# Side-chain swaps in a nanobody against a Lentzea DUF5988 protein

The target was a DUF5988 family protein from Lentzea.

Target sequence: MTHHRVVLHGGPELSGTTRVCEVEDLSHSVKMIHGNGREHFTYSGATADVDGEELPRFDWVGRTKFAE

Starting nanobody, numbered sequentially along the chain: DVQLVESGGGLVQAGGSLRLSCAASGFTISKYLMYWGRQAPGKGREWVSGIESIVGNTAYASSVKGRFTISRDNAKNTLYLQMNNLKPEDTALYYCVKDLSESQSSDTSLGEYDYWGQGTQVTVSS

Co-folded model of the target and the binder:
């Protein structure tokens, strides 16, 4: 099993947060913390160019908030 | 069995500092989004701070930003909350909280579902 370097595309602005990360399995969704909640991403099946490198693209599918 | 055991609470004067710990067992904290919540007397639960496992980003409620710092020690499977410049308004029962699913998961549901510890009391006197 290897990690995959991927790019998170779409959703709200994630200023101060990198959009490039490592995932263990492309079939799994990814949750990123953002303010008082989480932004959810899933693999698109496609790639995107990031600084000349083609990375698997994960697309935003929604947000859930932390309990308040 | 999943367990979250909070400690480090106590009575402190305004302006003081405390460090809360959350010892986790039954799961690996580095795979989950973890956060601190709190509940003041007579009030609902309030999200305080979170840390995620993908790139290590942190987030804070506006009321604690600049005063509180969340961190973790993956080797000890332990989450921390450093609380500085404490105010009477910070008086609450503080909970360590685990997201139900891993930060990278086959679960595609968008449900909000968390596991909460028992809490540790923080009391800030004026």
């Amino acid at each position: 099993m290897t990690h995959h370097r991927v790019v998170l595309h779409g959703g709200p602005e994630l200023s101060g947060t990198t959009r490039v990360c490592e995932v263990e399995d492309l079939s799994h969704s990814v949750k990123m913390i953002h303010g008082n909640g989480r932004e959810h991403f899933t693999y698109s099946g496609a790639t995107a160019d990031v600084d000349g490198e083609e990375l698997p693209r994960f697309d935003w599918v929604g947000r859930t908030k932390f309990a308040e | 069995d999943v367990q979250l055991v909070e400690s480090g609470g106590g009575l402190v004067q305004a302006g003081g500092s405390l460090r809360l710990s959350c010892a986790a067992s039954g799961f690996t904290i580095s795979k989950y989004l973890m956060y601190w919540g709190r509940q003041a007397p007579g009030k609902g639960r309030e999200w305080v701070s979170g840390i995620e496992s993908i790139v290590g980003n942190t987030a804070y409620a506006s009321s604690v930003k600049g005063r509180f710092t969340i961190s973790r020690d993956n080797a000890k499977n332990t989450l921390y909350l450093q609380m500085n410049n404490l105010k009477p308004e910070d008086t609450a029962l503080y909970y360590c909280v685990k997201d139900l699913s891993e930060s990278q998961s086959s679960d595609t549901s968008l449900g909000e579902y968390d596991y909460w510890g028992q809490g540790t009391q923080v009391t800030v006197s004026s």

Nothing here was measured in an experiment: structures and binding outcomes alike were computed.

Round 1. The prediction for L33V+A59V+S103G+L110R was a large setback. In the starting binder, Leu33 had rested on target Ile33 and Phe66, Ala59 on target Ile33 and Gly35, and Leu110 on target His40, while Ser103 paired backbones with target Lys31. The variant had no reliable bound structure, so no single swap could be blamed.

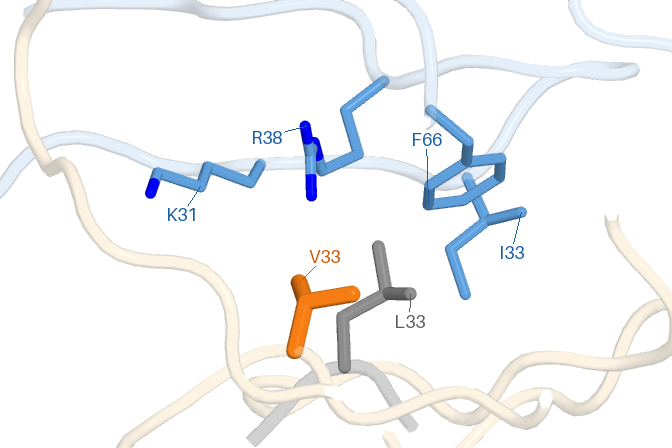
L33V, with the old side chain in gray, the new one in orange, and target Lys31, Ile33, Arg38 and Phe66 in blue. Each close-up shows one of several predicted models, with close polar atoms joined by dashes; the discussion ignores those that don't recur across predictions.

Round 2. Y35W+N57S+D99E+L110V was predicted to leave the binder holding the target far less tightly. Binder Asp99 had formed salt bridges with target Lys31 and Arg38, and binder Asn57 a hydrogen bond with target Thr17. A longer glutamate or shorter serine may have misaligned those bonds, but no dependable complex emerged to show it.

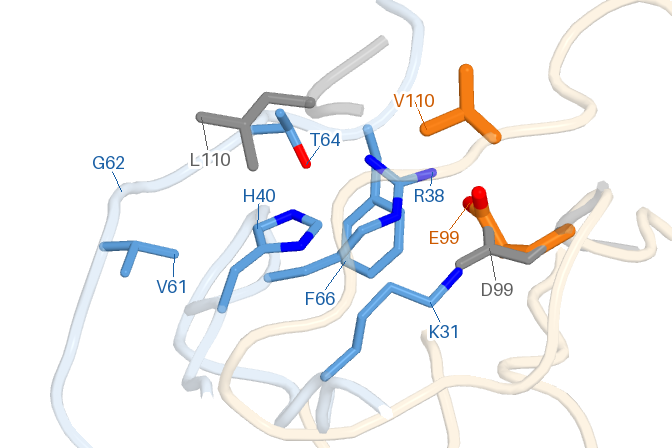
D99E and L110V laid onto the earlier pose, near target Lys31, Arg38 and His40.

Round 3. Given Y35W+E52D+V55T+A59E, the variant was expected to surpass the starting binder, and it became the working design. The binder's larger Trp35 reached target Ala67 as well as Phe66. Its Asp52 and Glu59 gained hydrogen bonds to the target backbone at Ile33 and Gly35, respectively, and its Leu33 picked up target Arg38. These gains plausibly outweighed the packing lost by binder Thr55 on target Thr18 and by binder Ile54 on target Val30 and Met32.

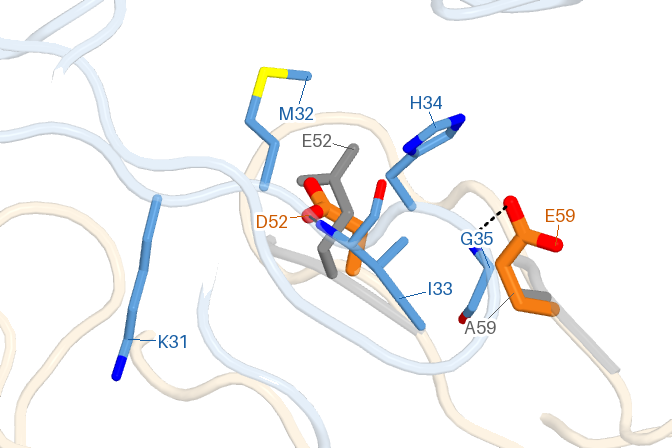
A59E and E52D beside the target stretch from Lys31 to Gly35.

Round 4. Compared with the working design, W35I+I51F+I54Y+L110T produced much looser predicted binding. It removed the binder's tryptophan from target Phe66 and Ala67, shortened the side chain facing target His40, and put aromatic rings where two isoleucines had only grazed the target. Lost packing or crowding could have been responsible, though the variant's placement was uncertain.

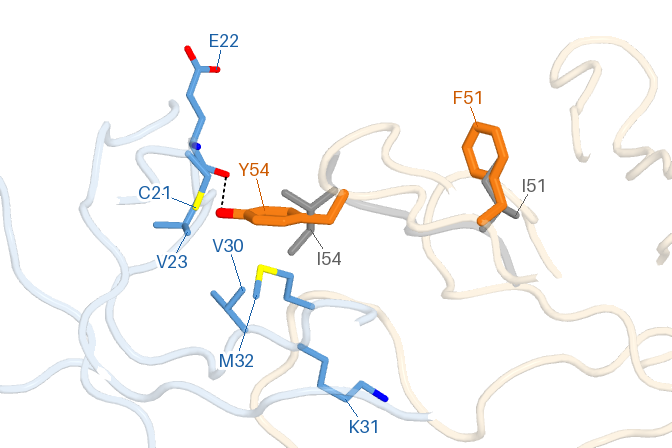
I54Y and I51F with target Cys21, Glu22, Val30 and Met32.

Round 5. E102P+T108L came out as a predicted improvement, and both swaps were kept. Binder Leu108 settled against target Ser29, which threonine had only brushed. Binder Pro102, like the glutamate before it, hardly met target Lys31, and neighboring Ser101 in the binder lost a hydrogen bond to that lysine. The benefit could have come from leucine's added surface, proline stiffening the CDR3 loop, or both.

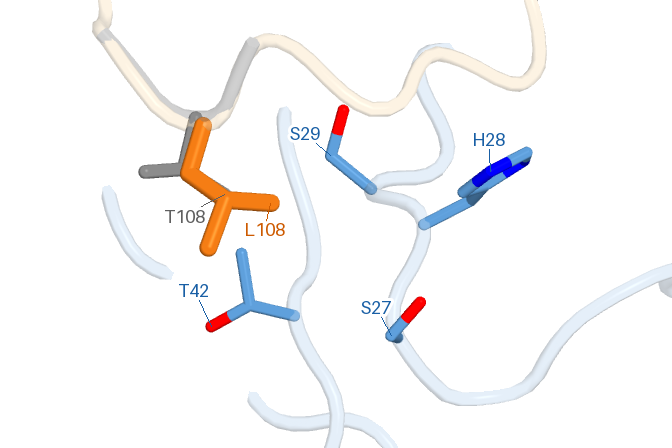
T108L near target Ser27, His28, Ser29 and Thr42.

Round 6. L108I+L110E left the modelled binder gripping the target much less tightly. Binder Glu110 gained a salt bridge to target Lys31, trading leucine's contacts with target His40 and Val61 for Arg38 and Thr64. Binder Ile108 scarcely reached target Ser29, while binder Gln104 and Asp107 lost hydrogen bonds to target Glu22 and Ser29, respectively. The new charge pair apparently could not make up for a poorly seated loop.

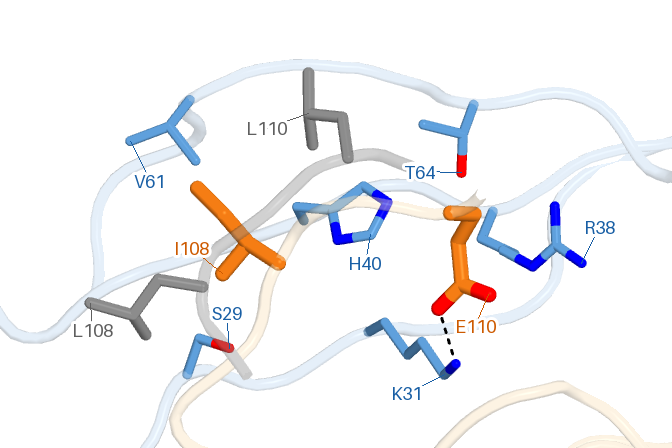
L110E and L108I, with the old binder laid onto the new pose, near target Ser29, Lys31, Arg38 and His40.

Round 7. With G50S+S105A+S106K+L108I, the variant was expected to fall far short of the working design. Binder Ser105 and Leu108 had both held target Ser29, through backbone hydrogen bonds and packing. Alanine can make backbone bonds too, so a change in loop shape was one possible cause, but there was no trustworthy structure to check.

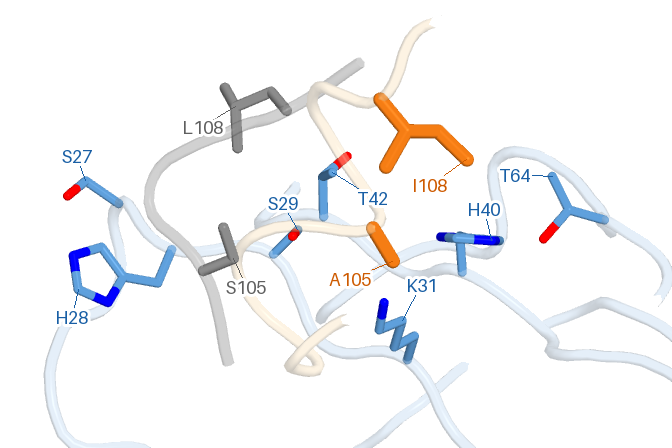
L108I and S105A laid onto the earlier pose, near target His28, Ser29 and His40.

Round 8. Against the working design, N57R+D99S+S106D+D107H gave far weaker computed binding. No convincing bound arrangement was found. Serine at binder position 99 removed the charge that had paired with target Lys31 and Arg38, a likely cost, although the binder's hydrogen-bonding partners for target Thr17 and Ser29 changed too.

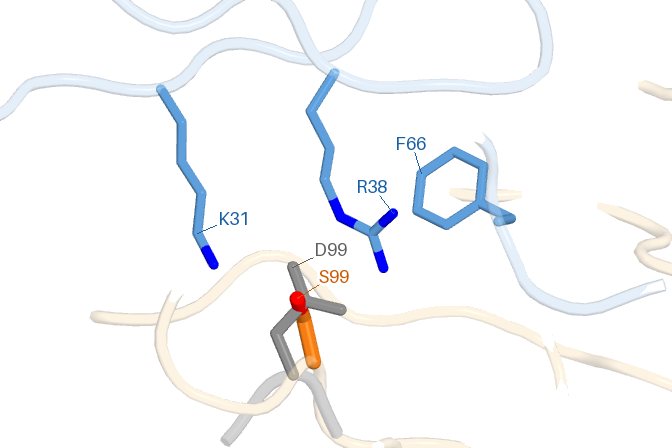
D99S laid onto the earlier pose, with target Lys31, Arg38 and Phe66.

Round 9. L33F+L108I amounted to a major predicted setback. Binder Leu33 had nestled among target Ile33, Arg38 and Phe66, where a rigid phenyl ring may not have fitted. Isoleucine, which branches closer to the backbone than leucine, may also have sat poorly on target Ser29. The variant could not be placed reliably, leaving both explanations open.

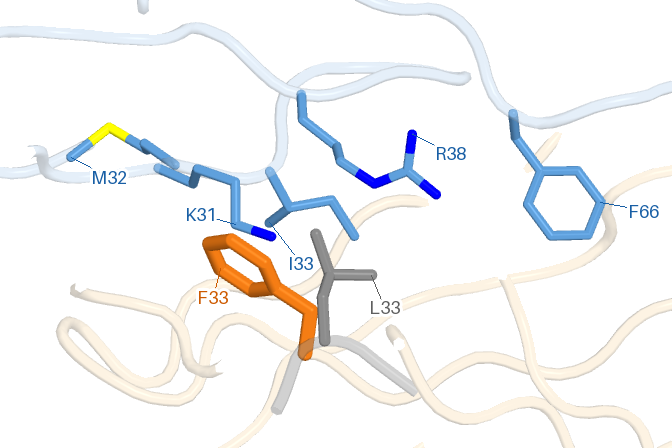
L33F among target Ile33, Arg38 and Phe66.

Round 10. L33G+I51L+I54Q+E59W was predicted to leave the binder far less tightly attached. Glycine erased the side chain that had filled the space by target Ile33 and Phe66, and bulky tryptophan replaced the glutamate bonded to the backbone of target Gly35. Either could have hurt, but the new contacts were unresolved.

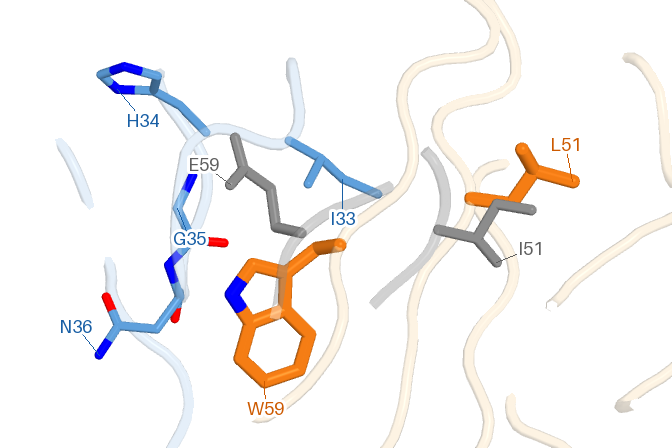
E59W and I51L beside target Ile33, His34, Gly35 and Asn36.

Round 11. Given T55L+E112S, the variant was expected to roughly equal the working design, and it was not adopted. Binder Ser112 kept target Thr64 but gave up glutamate's salt bridge to target Lys31 and its packing on target Arg38 and His40. Meanwhile binder Leu55 added target Thr18, and binder Ile54 gained target Cys21 and Val30. Gains and losses may have cancelled, or neither mattered much.

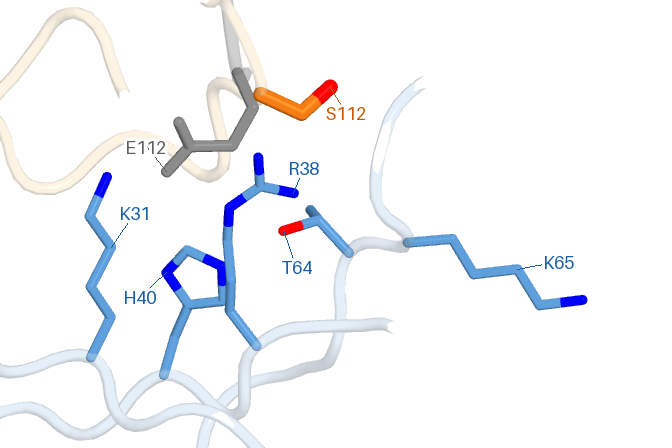
E112S near target Lys31, Arg38, His40 and Thr64.

Round 12. D99F+L108G+L110I+D114S, set against the working design, produced much looser predicted binding. Phenylalanine could not reproduce the salt bridges from binder Asp99 to target Lys31 and Arg38, and glycine had no side chain to lay on target Ser29. Both were plausible costs in a variant that lacked a clear binding position.

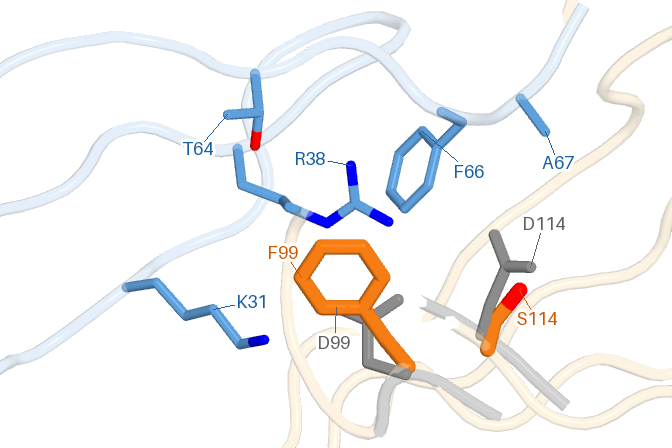
D99F and D114S laid onto the earlier pose, near target Lys31, Arg38 and Phe66.

Round 13. The computed result for D52S+E59K+S103R+L108S was a severe setback. Binder Asp52 and Glu59 had hydrogen-bonded to the target backbone at Ile33 and Gly35. Serine has less reach than aspartate, and charged lysine cannot accept hydrogen bonds as glutamate does. With two CDR3 swaps alongside and no credible complex, their share of the damage was unknown.

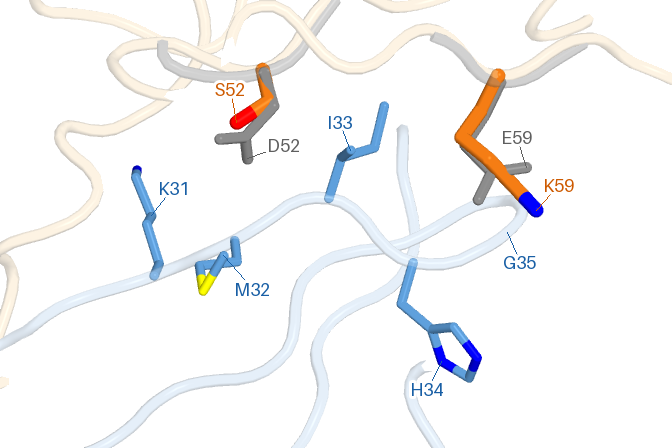
E59K and D52S laid onto the earlier pose, beside target Ile33, His34 and Gly35.

Round 14. S53A+G111D was predicted to leave the binder holding the target more tightly, and both swaps joined the working design. Neither position made lasting contact with the target before or after. Elsewhere, binder Trp47 gained a backbone-to-backbone hydrogen bond with target Ala67, and binder Glu59 leaned on target His34. The effect was presumably indirect, and the contacts did not explain how it arose.

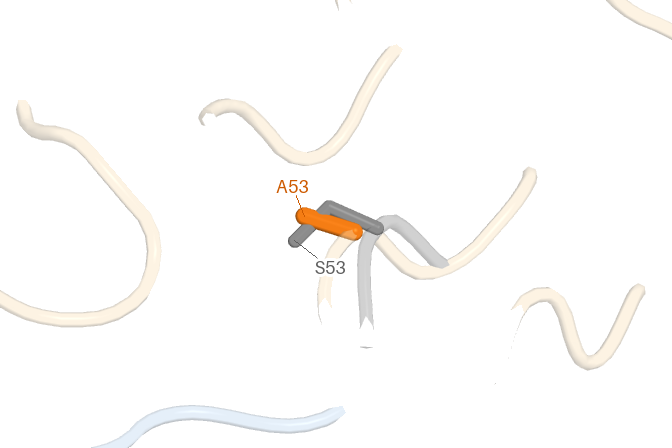
S53A, with no target residue close enough to be drawn.

Round 15. With W35I+D99Y+S103W+S105W, the variant was expected to trail the working design by a wide margin. The binder lost both its ring against target Phe66 and Ala67 and the aspartate paired with target Lys31 and Arg38. Tryptophans also replaced the small serines whose backbones had bonded to target Lys31 and Ser29, possibly crowding the loop. No bound geometry could be trusted.

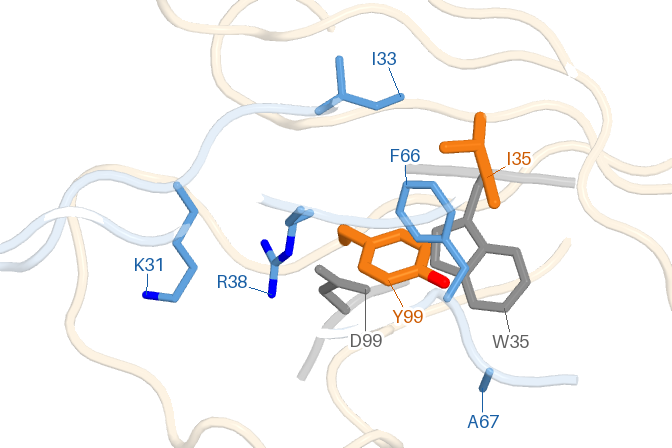
D99Y and W35I with target Lys31, Arg38, Phe66 and Ala67.

Round 16. Relative to the working design, K31I+D52Y+S105G+L110F gave far weaker modelled binding. The binder's own Lys31 had made no consistent target contact, but its Asp52 had sat on target Met32 and Ile33, and its Leu110 on target His40 and Val61. Aromatic rings may have overfilled those sites, or glycine may have slackened CDR3. The complex was too uncertain to tell.

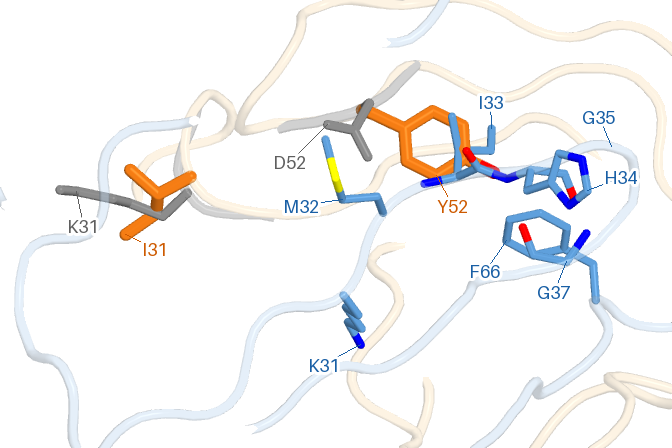
D52Y and K31I laid onto the earlier pose, near target Met32, Ile33 and His34.

Round 17. N57G+D114L was a large predicted setback. Glycine removed the side chain that had hydrogen-bonded to target Thr17. Binder Asp114 had no stable target contact by then, although it had paired with target Arg38 at the start. The variant gave no reliable structure, and the known contacts did not fully explain so large a drop.

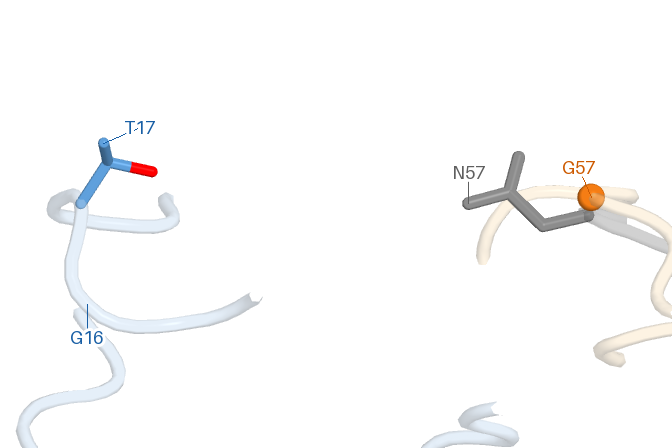
N57G beside target Gly16 and Thr17.

The best design came from round 14 and carried Y35W+E52D+S53A+V55T+A59E+E102P+T108L+G111D. It was predicted to bind far better than the starting nanobody, with moderate confidence in the modelled interface.

Final sequence: DVQLVESGGGLVQAGGSLRLSCAASGFTISKYLMWWGRQAPGKGREWVSGIDAITGNTEYASSVKGRFTISRDNAKNTLYLQMNNLKPEDTALYYCVKDLSPSQSSDLSLDEYDYWGQGTQVTVSS

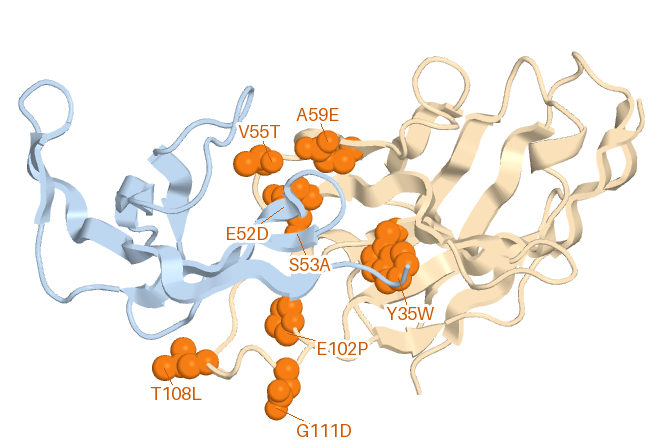
The final complex, with the target in pale blue, the binder in pale orange and the side chains changed from the start as orange spheres.

The predictions favored a binder that met target Lys31 and Arg38 with negative charge, notably through Asp99. Every variant replacing it fared badly, even with glutamate, though always alongside other swaps. Binder Glu112 reached the same pair but appeared more negotiable. Around target Phe66, the preferred binder residues were hydrophobic: Leu33, Trp35 and Trp47.

Along target Met32 to Gly35, the models favored binder Asp52 and Glu59, acids able to hydrogen-bond to the backbone, with binder Asn57 holding target Thr17 nearby. In CDR3, they favored small serines at 103 and 105 for backbone pairing with target Lys31 and Ser29, plus leucines at 108, against target Ser29, and 110, against target His40 and Val61. Binder Pro102, Ala53 and Asp111 arrived in beneficial pairs despite little direct contact.

The predictions disfavored combinations that stripped the binder's acids at 52, 59 or 99, put aromatic rings at 33, 52 or 59, or replaced Asn57 or the CDR3 leucines, even when a new salt bridge came in exchange.